Student: A tryptophan lies on a strand at the binding site of our target, the Pop8-like domain-containing protein of ribonucleases P/MRP from Yarrowia.

The target sequence is: MHSKVVTQPEWSYFELELTTENNRSQGSLFDILTWNRTITAALSQLYGQVGEALHFDILQHFFAGKRQACIVRVPSDCRDKFQAAVAGFQGSLDSLGSGDLQCGILVVRVSNSMVGVCGPRRF

The starting nanobody, numbered sequentially, is: QVQLQESGGGLVQPGGSLRLSCAASGDISNLIILGWYRQSPGKQRELVATILIADGTPHVYSVKGRFTISRENAKNAWYLQMNSLKPEDTGVYYCHALSEDMRQSWGQGTQVTVSS

Predicted structure:
């Protein structure tokens, strides 16, 4: 068995912000589980059960100004699927027990850990 | 394990500047996020600024325009340059790092006091 040369970054990194209808208040800072549920809901909305199996790690969560925000990494071969799901998400979050705040996700930035290559390369 | 040590805190007048330093030692090869948090009296700890090592790009969240985060790769150190300081910037500032295995490391905190 041959070792494979890795020509793609292992991870893709996303900075995400929560958007709300009419820029309404987003309450207190989310815990990491709230972000996990929100991202899982976005993946499930587009891909169903297959989406719920996509791996992601939430690296930080914080306020960016008045918006909830997080930095997330995904395996690079899942980058485009992940981006489509979170960018297209429309939902309602019950973060404080009042269940009709309409929300979406803004993809603020996407980055990788390595310089990409065009086509197959060998070192 | 990663160990973090802050320096550079102190007392400063409004409008002044401070530069906080964080020195990292130990198993630092696997860090993926470097940052600064602060905790003001009576408030929760909040993210001030971060660097995602994958792209090296600094981000400032709480005080955009007045603070700058930077990294010095050769010294395994990162800095928070704090300009135009205001009394509301008073608090304990913590450096922070996240490792590839998702472990967080925190410094002991350095006091910043902005008062006339």
């Amino acid at each position: 068995m041959h070792s494979k040369v890795v020509t793609q970054p292992e991870w893709s990194y996303f900075e995400l912000e929560l958007t709300t209808e009419n820029n309404r208040s987003q309450g207190s800072l989310f815990d990491i589980l709230t972000w996990n549920r929100t991202i899982t809901a976005a993946l499930s909305q587009l891909y169903g059960q297959v989406g719920e199996a996509l791996h992601f790690d939430i690296l930080q969560h914080f306020f960016a100004g008045k918006r909830q925000a997080c930095i997330v990494r995904v395996p690079s071969d899942c980058r485009d699927k992940f981006q489509a799901a979170v960018a297209g998400f429309q939902g309602s979050l019950d973060s404080l027990g009042s269940g009709d705040l309409q929300c979406g996700i803004l993809v603020v930035r996407v980055s990788n850990s390595m310089v990409g290559v065009c086509g197959p390369r060998r070192f | 394990q990663v160990q973090l040590q802050e320096s550079g805190g102190g007392l400063v007048q409004p409008g002044g500047s401070l530069r906080l330093s964080c020195a990292a030692s130990g198993d630092i090869s696997n860090l993926i996020i470097l940052g600064w948090y602060r905790q003001s009296p009576g408030k929760q700890r909040e993210l001030v600024a971060t660097i995602l090592i994958a792209d090296g790009t600094p981000h400032v969240y709480s005080v955009k325009g007045r603070f700058t985060i930077s990294r010095e790769n050769a010294k395994n150190a990162w800095y928070l340059q704090m300009n135009s300081l205001k009394p509301e910037d008073t608090g304990v500032y913590y450096c922070h790092a996240l490792s590839e295995d998702m472990r967080q490391s925190w410094g002991q905190g350095t006091q910043v006091t902005v008062s006339s």

How do they meet?

Tutor: Structures and binding effects here all come from prediction, not measurement. That tryptophan is the target's Trp11, met by the binder's CDR3. CDR2 lies against target Tyr13, and framework residues reach target Gln60 and Phe62.

Student: The first step changes binder leucine 31 to isoleucine, threonine 57 to proline and methionine 102 to leucine. What happens?

Tutor: A predicted gain makes this the running best. In CDR3, Leu102 keeps methionine's contact with target Asp57 and trades Leu59 for Arg73, whose long side chain offers nonpolar surface. Ile31 and Pro57 make no steady contact, though no substitution can be credited separately.

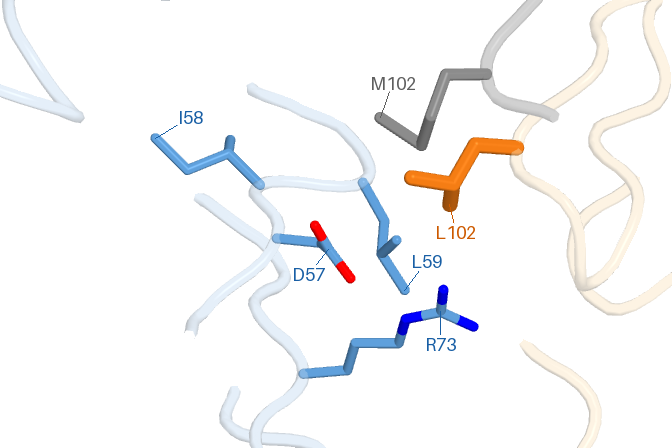
Methionine 102 to leucine near target Asp57, Leu59 and Arg73, with the old side chain gray, the new orange and the target blue. Each close-up shows one of several predicted models, with close polar atoms joined by dashes; the discussion ignores those that don't recur across predictions.

Student: Next, isoleucine 32 to threonine and aspartate 55 to arginine?

Tutor: The predicted loss is large, with no reliable pose. Ile32 only grazes the target, but Asp55 in CDR2 rests against target Asn112 and Met114, bonding backbone to backbone with Asn112. A long, positive arginine may not fit there.

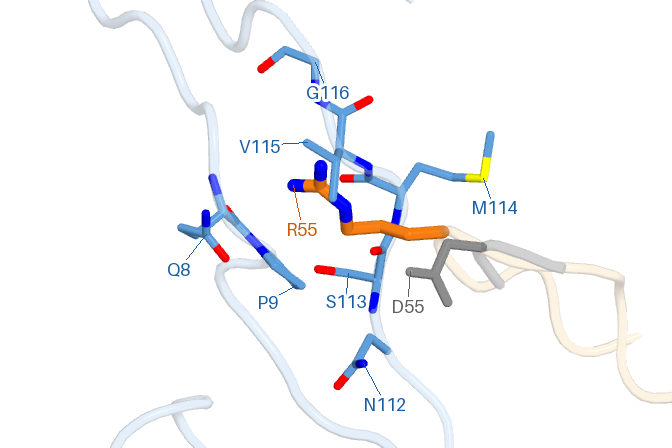
Aspartate 55 to arginine, overlaid on the earlier pose near target Asn112 and Met114.

Student: What about alanine 54 to leucine with glutamate 100 to glutamine?

Tutor: That brings a predicted loss. Gln100 removes a like-charge clash with target Glu10 and keeps the backbone bond to Arg73, while Leu54 still touches Tyr13. But the pose shifts, separating binder Tyr37 from target Gln60 and binder Leu52 from Tyr13. Leucine's bulk may be responsible.

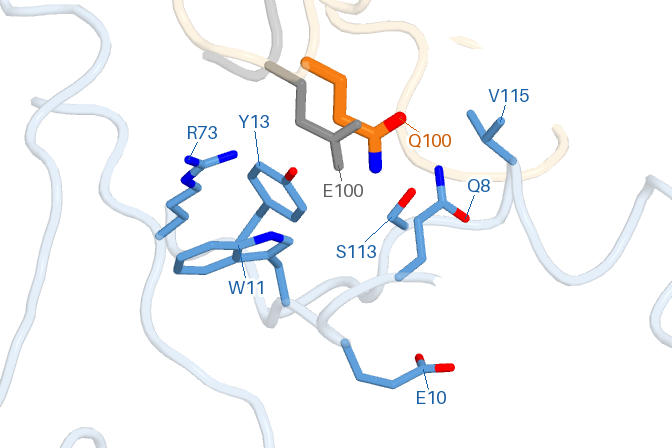
Glutamate 100 to glutamine near target Glu10, Trp11 and Arg73.

Student: Isoleucine 33 to leucine and leucine 98 to histidine?

Tutor: Together they give a predicted loss. Both positions still touch target Leu59, and 33 keeps Gln60, so their contacts explain little. Polar histidine may suit a leucine partner less well.

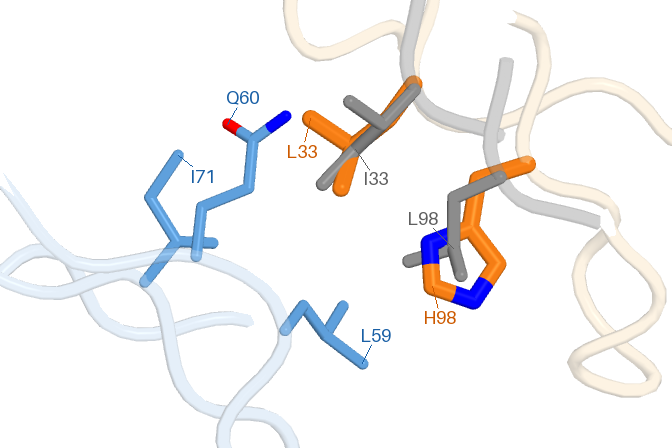
Isoleucine 33 to leucine and leucine 98 to histidine beside target Leu59 and Gln60.

Student: How about serine 29 to methionine, isoleucine 32 to tyrosine and aspartate 55 to histidine?

Tutor: A large predicted loss follows, and the placement becomes uncertain. The two CDR1 residues only brush the target, whereas Asp55 sits against its Asn112 loop. Both variants replacing Asp55 also replace Ile32, so either position could matter.

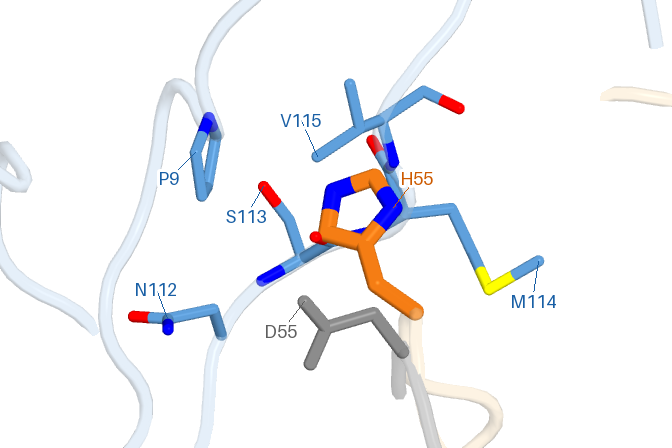
Aspartate 55 to histidine, overlaid on the earlier pose near target Asn112 and Met114.

Student: And asparagine 30 to valine with leucine 102 to aspartate?

Tutor: This step shows a large predicted loss. The pose moves, and Val30 finds no lasting contact. Asp102 gives up leucine's packing and only skims target Arg73, probably because it is short and brings negative charge toward target Asp57.

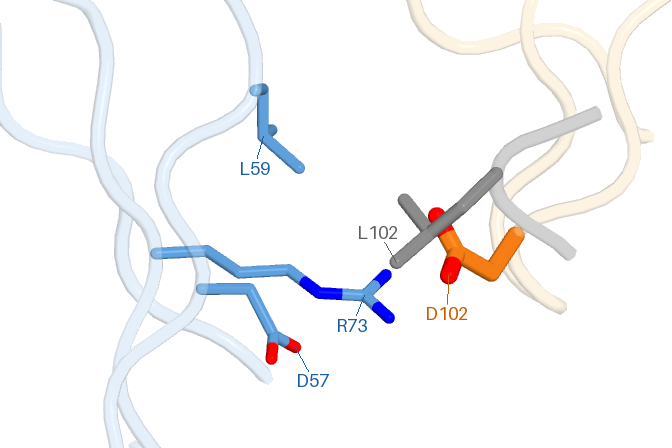
Leucine 102 to aspartate near target Asp57 and Arg73.

Student: Aspartate 27 to serine and leucine 52 to proline?

Tutor: The result is a large predicted loss, without a dependable pose. Asp27 has no steady contact to lose, but Leu52 lies against target Tyr13. Proline would likely remove that packing and distort CDR2.

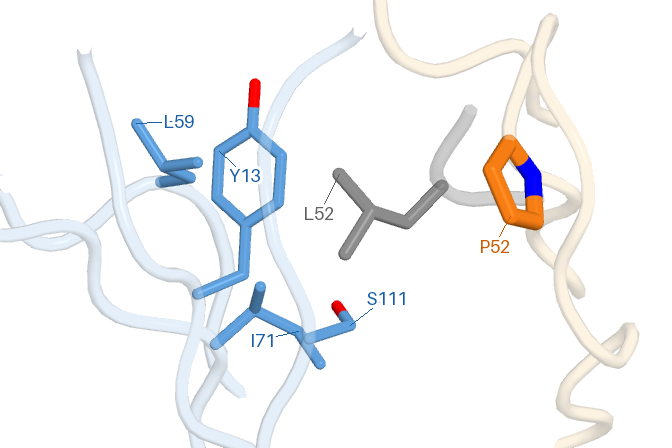
Leucine 52 to proline, overlaid on the earlier pose near target Tyr13 and Ile71.

Student: Suppose we change leucine 52 to glutamate, alanine 54 to proline and leucine 98 to isoleucine?

Tutor: Again the predicted loss is large and no pose settles. Leu52 and Ala54 both touch target Tyr13, and Leu98 touches Leu59. Burying a charge or constraining the loop could each be costly.

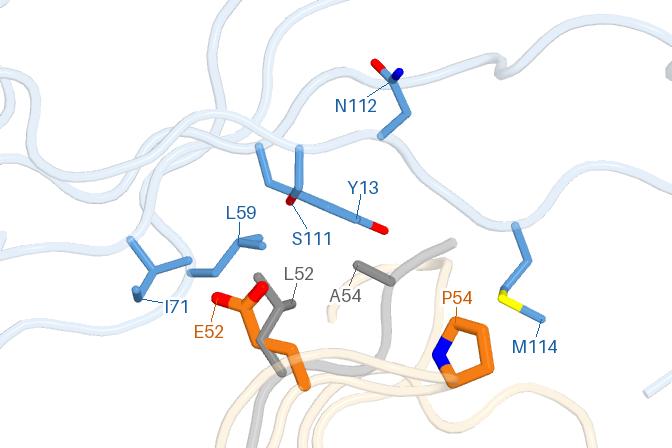
Leucine 52 to glutamate and alanine 54 to proline, overlaid on the earlier pose near target Tyr13.

Student: What does threonine 50 to leucine do alone?

Tutor: It yields a predicted gain and becomes the running best. This CDR2 position gives up its hydrogen bond to target Gln60 but still packs there, and now reaches Ile71. Nonpolar coverage apparently outweighs that bond.

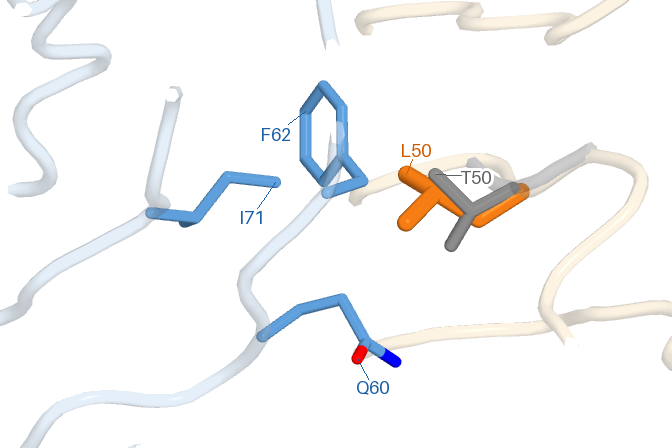
Threonine 50 to leucine beside target Gln60, Phe62 and Ile71.

Student: Now alanine 54 to leucine with glutamate 100 to arginine?

Tutor: We get a predicted loss. Leu54 adds contact with target Ser111, while binder His59 exchanges its bond to Ser111 for one to Glu15. Arg100 keeps the backbone bond to target Arg73 but forms no salt bridge with Glu10. Both Leu54 variants lose, suggesting crowding, though neither isolates it.

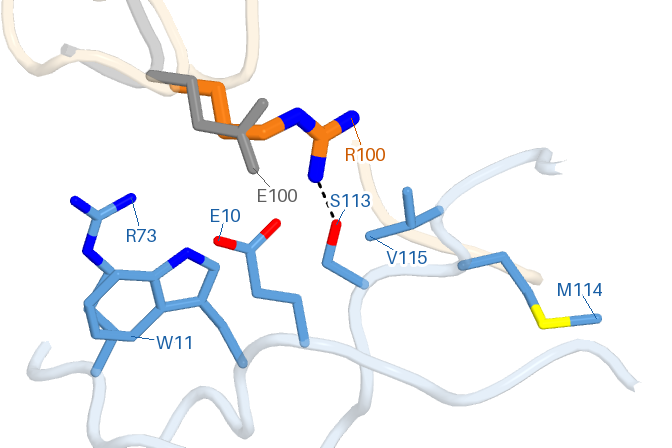
Glutamate 100 to arginine near target Glu10, Trp11 and Arg73.

Student: And glutamate 100 to tyrosine by itself?

Tutor: Predicted binding is essentially unchanged, so the running best stands. Tyrosine removes the repulsion, packs and hydrogen-bonds with target Glu10 and Trp11, and keeps the backbone bond to Arg73. Why this brings no benefit is unclear.

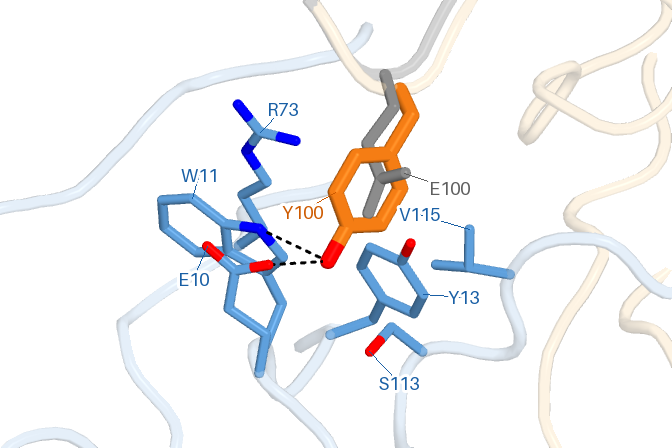
Glutamate 100 to tyrosine beside target Glu10, Trp11 and Arg73.

Student: What if leucine 52 to phenylalanine accompanies glutamate 100 to tyrosine?

Tutor: The pair gives a predicted gain, and both enter the running best. Phe52 extends leucine's contact with target Tyr13 to Glu15 and Ile71. Tyr100 bonds to target Glu10 and lies against Trp11 and Ser113. Since tyrosine alone is neutral, the broad phenyl ring probably makes the difference, though the two may cooperate.

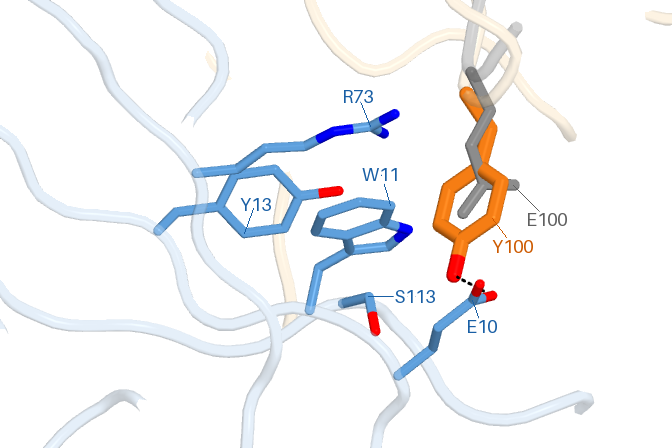
Glutamate 100 to tyrosine near target Glu10, Trp11 and Ser113.

Student: Glycine 56 to aspartate and tyrosine 100 to tryptophan?

Tutor: That means a large predicted loss, with no trustworthy pose. Gly56 only grazes target Arg109, but its flexibility may shape the CDR2 turn. Tryptophan is bulkier than tyrosine and lacks its hydroxyl for bonding to target Glu10. Either could be the cause.

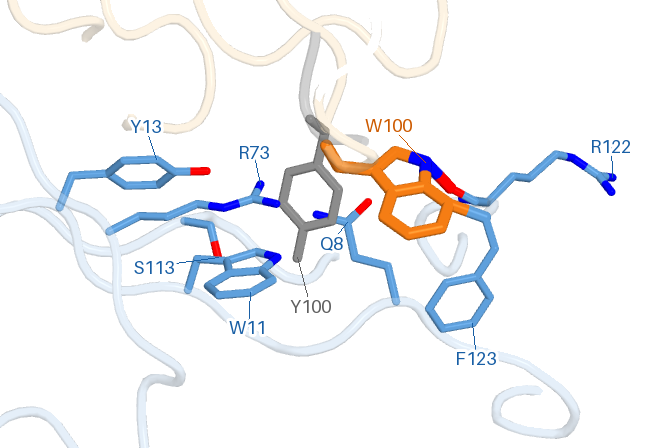
Tyrosine 100 to tryptophan, overlaid on the earlier pose near target Trp11 and Arg73.

Student: Phenylalanine 52 to histidine and tyrosine 100 to asparagine?

Tutor: They produce a large predicted loss. His52 keeps phenylalanine's partners and adds a bond to target Glu15, but Asn100 retains only the backbone bond to Arg73. The pose shifts, and binder Ala54 leaves target Tyr13. Smaller, polar side chains seem poor replacements for these rings together.

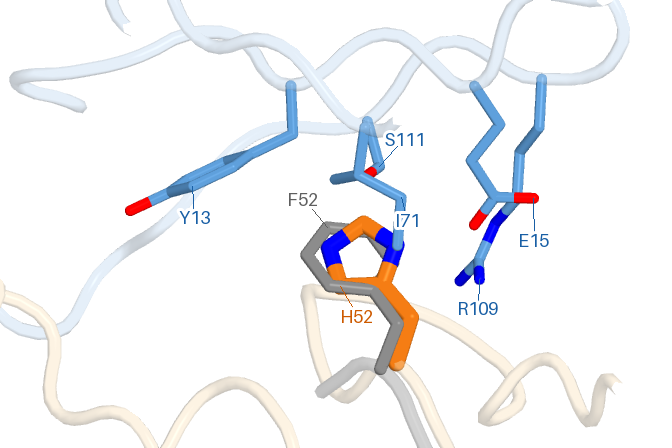
Phenylalanine 52 to histidine beside target Tyr13, Glu15 and Ile71.

Student: Then leucine 50 to methionine, phenylalanine 52 to tyrosine and isoleucine 53 to threonine?

Tutor: Here too the predicted loss is large. Met50 keeps target Gln60 and Phe62 and adds Ile71. Tyr52 bonds to target Glu15 and Arg109 but leaves Tyr13, and Thr53 pairs its backbone with Val115. The binder shifts, loosening its hold on target Leu59 and Asn112, which the new bonds apparently cannot offset.

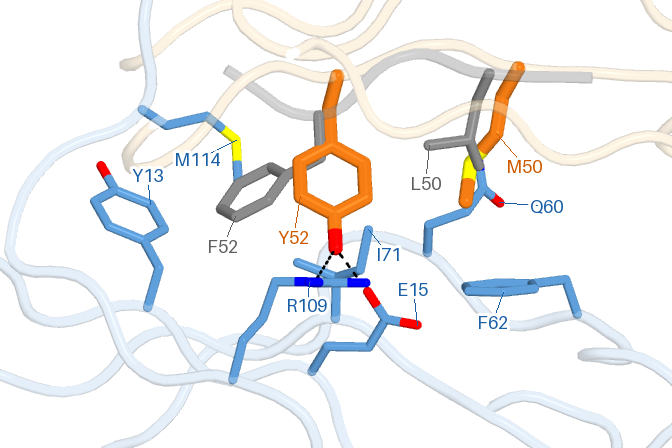
Phenylalanine 52 to tyrosine and leucine 50 to methionine near target Tyr13, Glu15, Gln60 and Phe62.

Student: And alanine 54 to arginine?

Tutor: On its own it causes a large predicted loss, leaving no convincing pose. Alanine's methyl group rests on target Tyr13, where a long, charged chain probably lacks room. That fits the losses with leucine and proline.

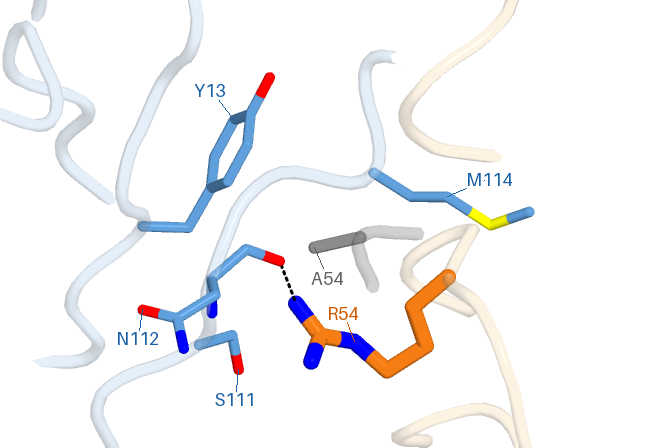
Alanine 54 to arginine, overlaid on the earlier pose near target Tyr13 and Ser111.

Student: Which design comes out best?

Tutor: The one carrying Ile31, Leu50, Phe52, Pro57, Tyr100 and Leu102. It shows a large predicted gain over the start, with a confidently modelled interface.

Its sequence is: QVQLQESGGGLVQPGGSLRLSCAASGDISNIIILGWYRQSPGKQRELVALIFIADGPPHVYSVKGRFTISRENAKNAWYLQMNSLKPEDTGVYYCHALSYDLRQSWGQGTQVTVSS

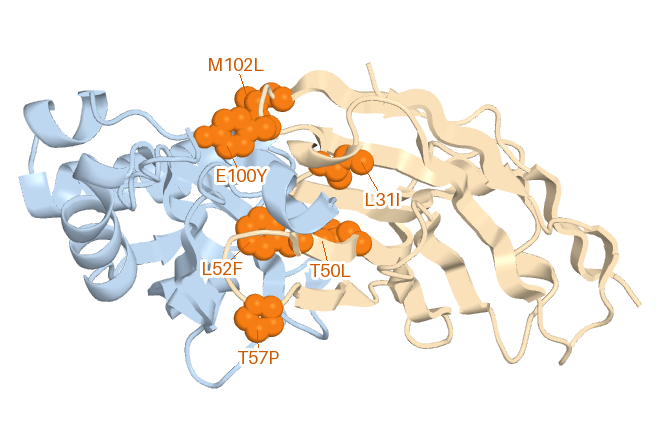
The final complex, with the target pale blue, the binder pale orange and side chains differing from the start as orange spheres.

Student: So what does this target want from a binder?

Tutor: The predictions favor nonpolar packing across its strands: binder Leu50 on target Gln60 and Phe62, Phe52 on Tyr13, Glu15 and Ile71, and small Ala54 on Tyr13. The best design also has Ile33 and Leu98 covering target Leu59, and Leu102 against Asp57 and Arg73. Tyrosine suits position 100, by target Glu10 and Trp11, without helping alone.

Polar contacts complete the interface: binder Tyr37 with target Gln60, His59 and Tyr61 with Glu15, and Asp55 with Asn112.

The predictions argue most directly against arginine at 54. From combined substitutions, they also discourage other large side chains at 54, proline or polar groups at 52, negative charge at 102, and replacing Asp55 or Gly56.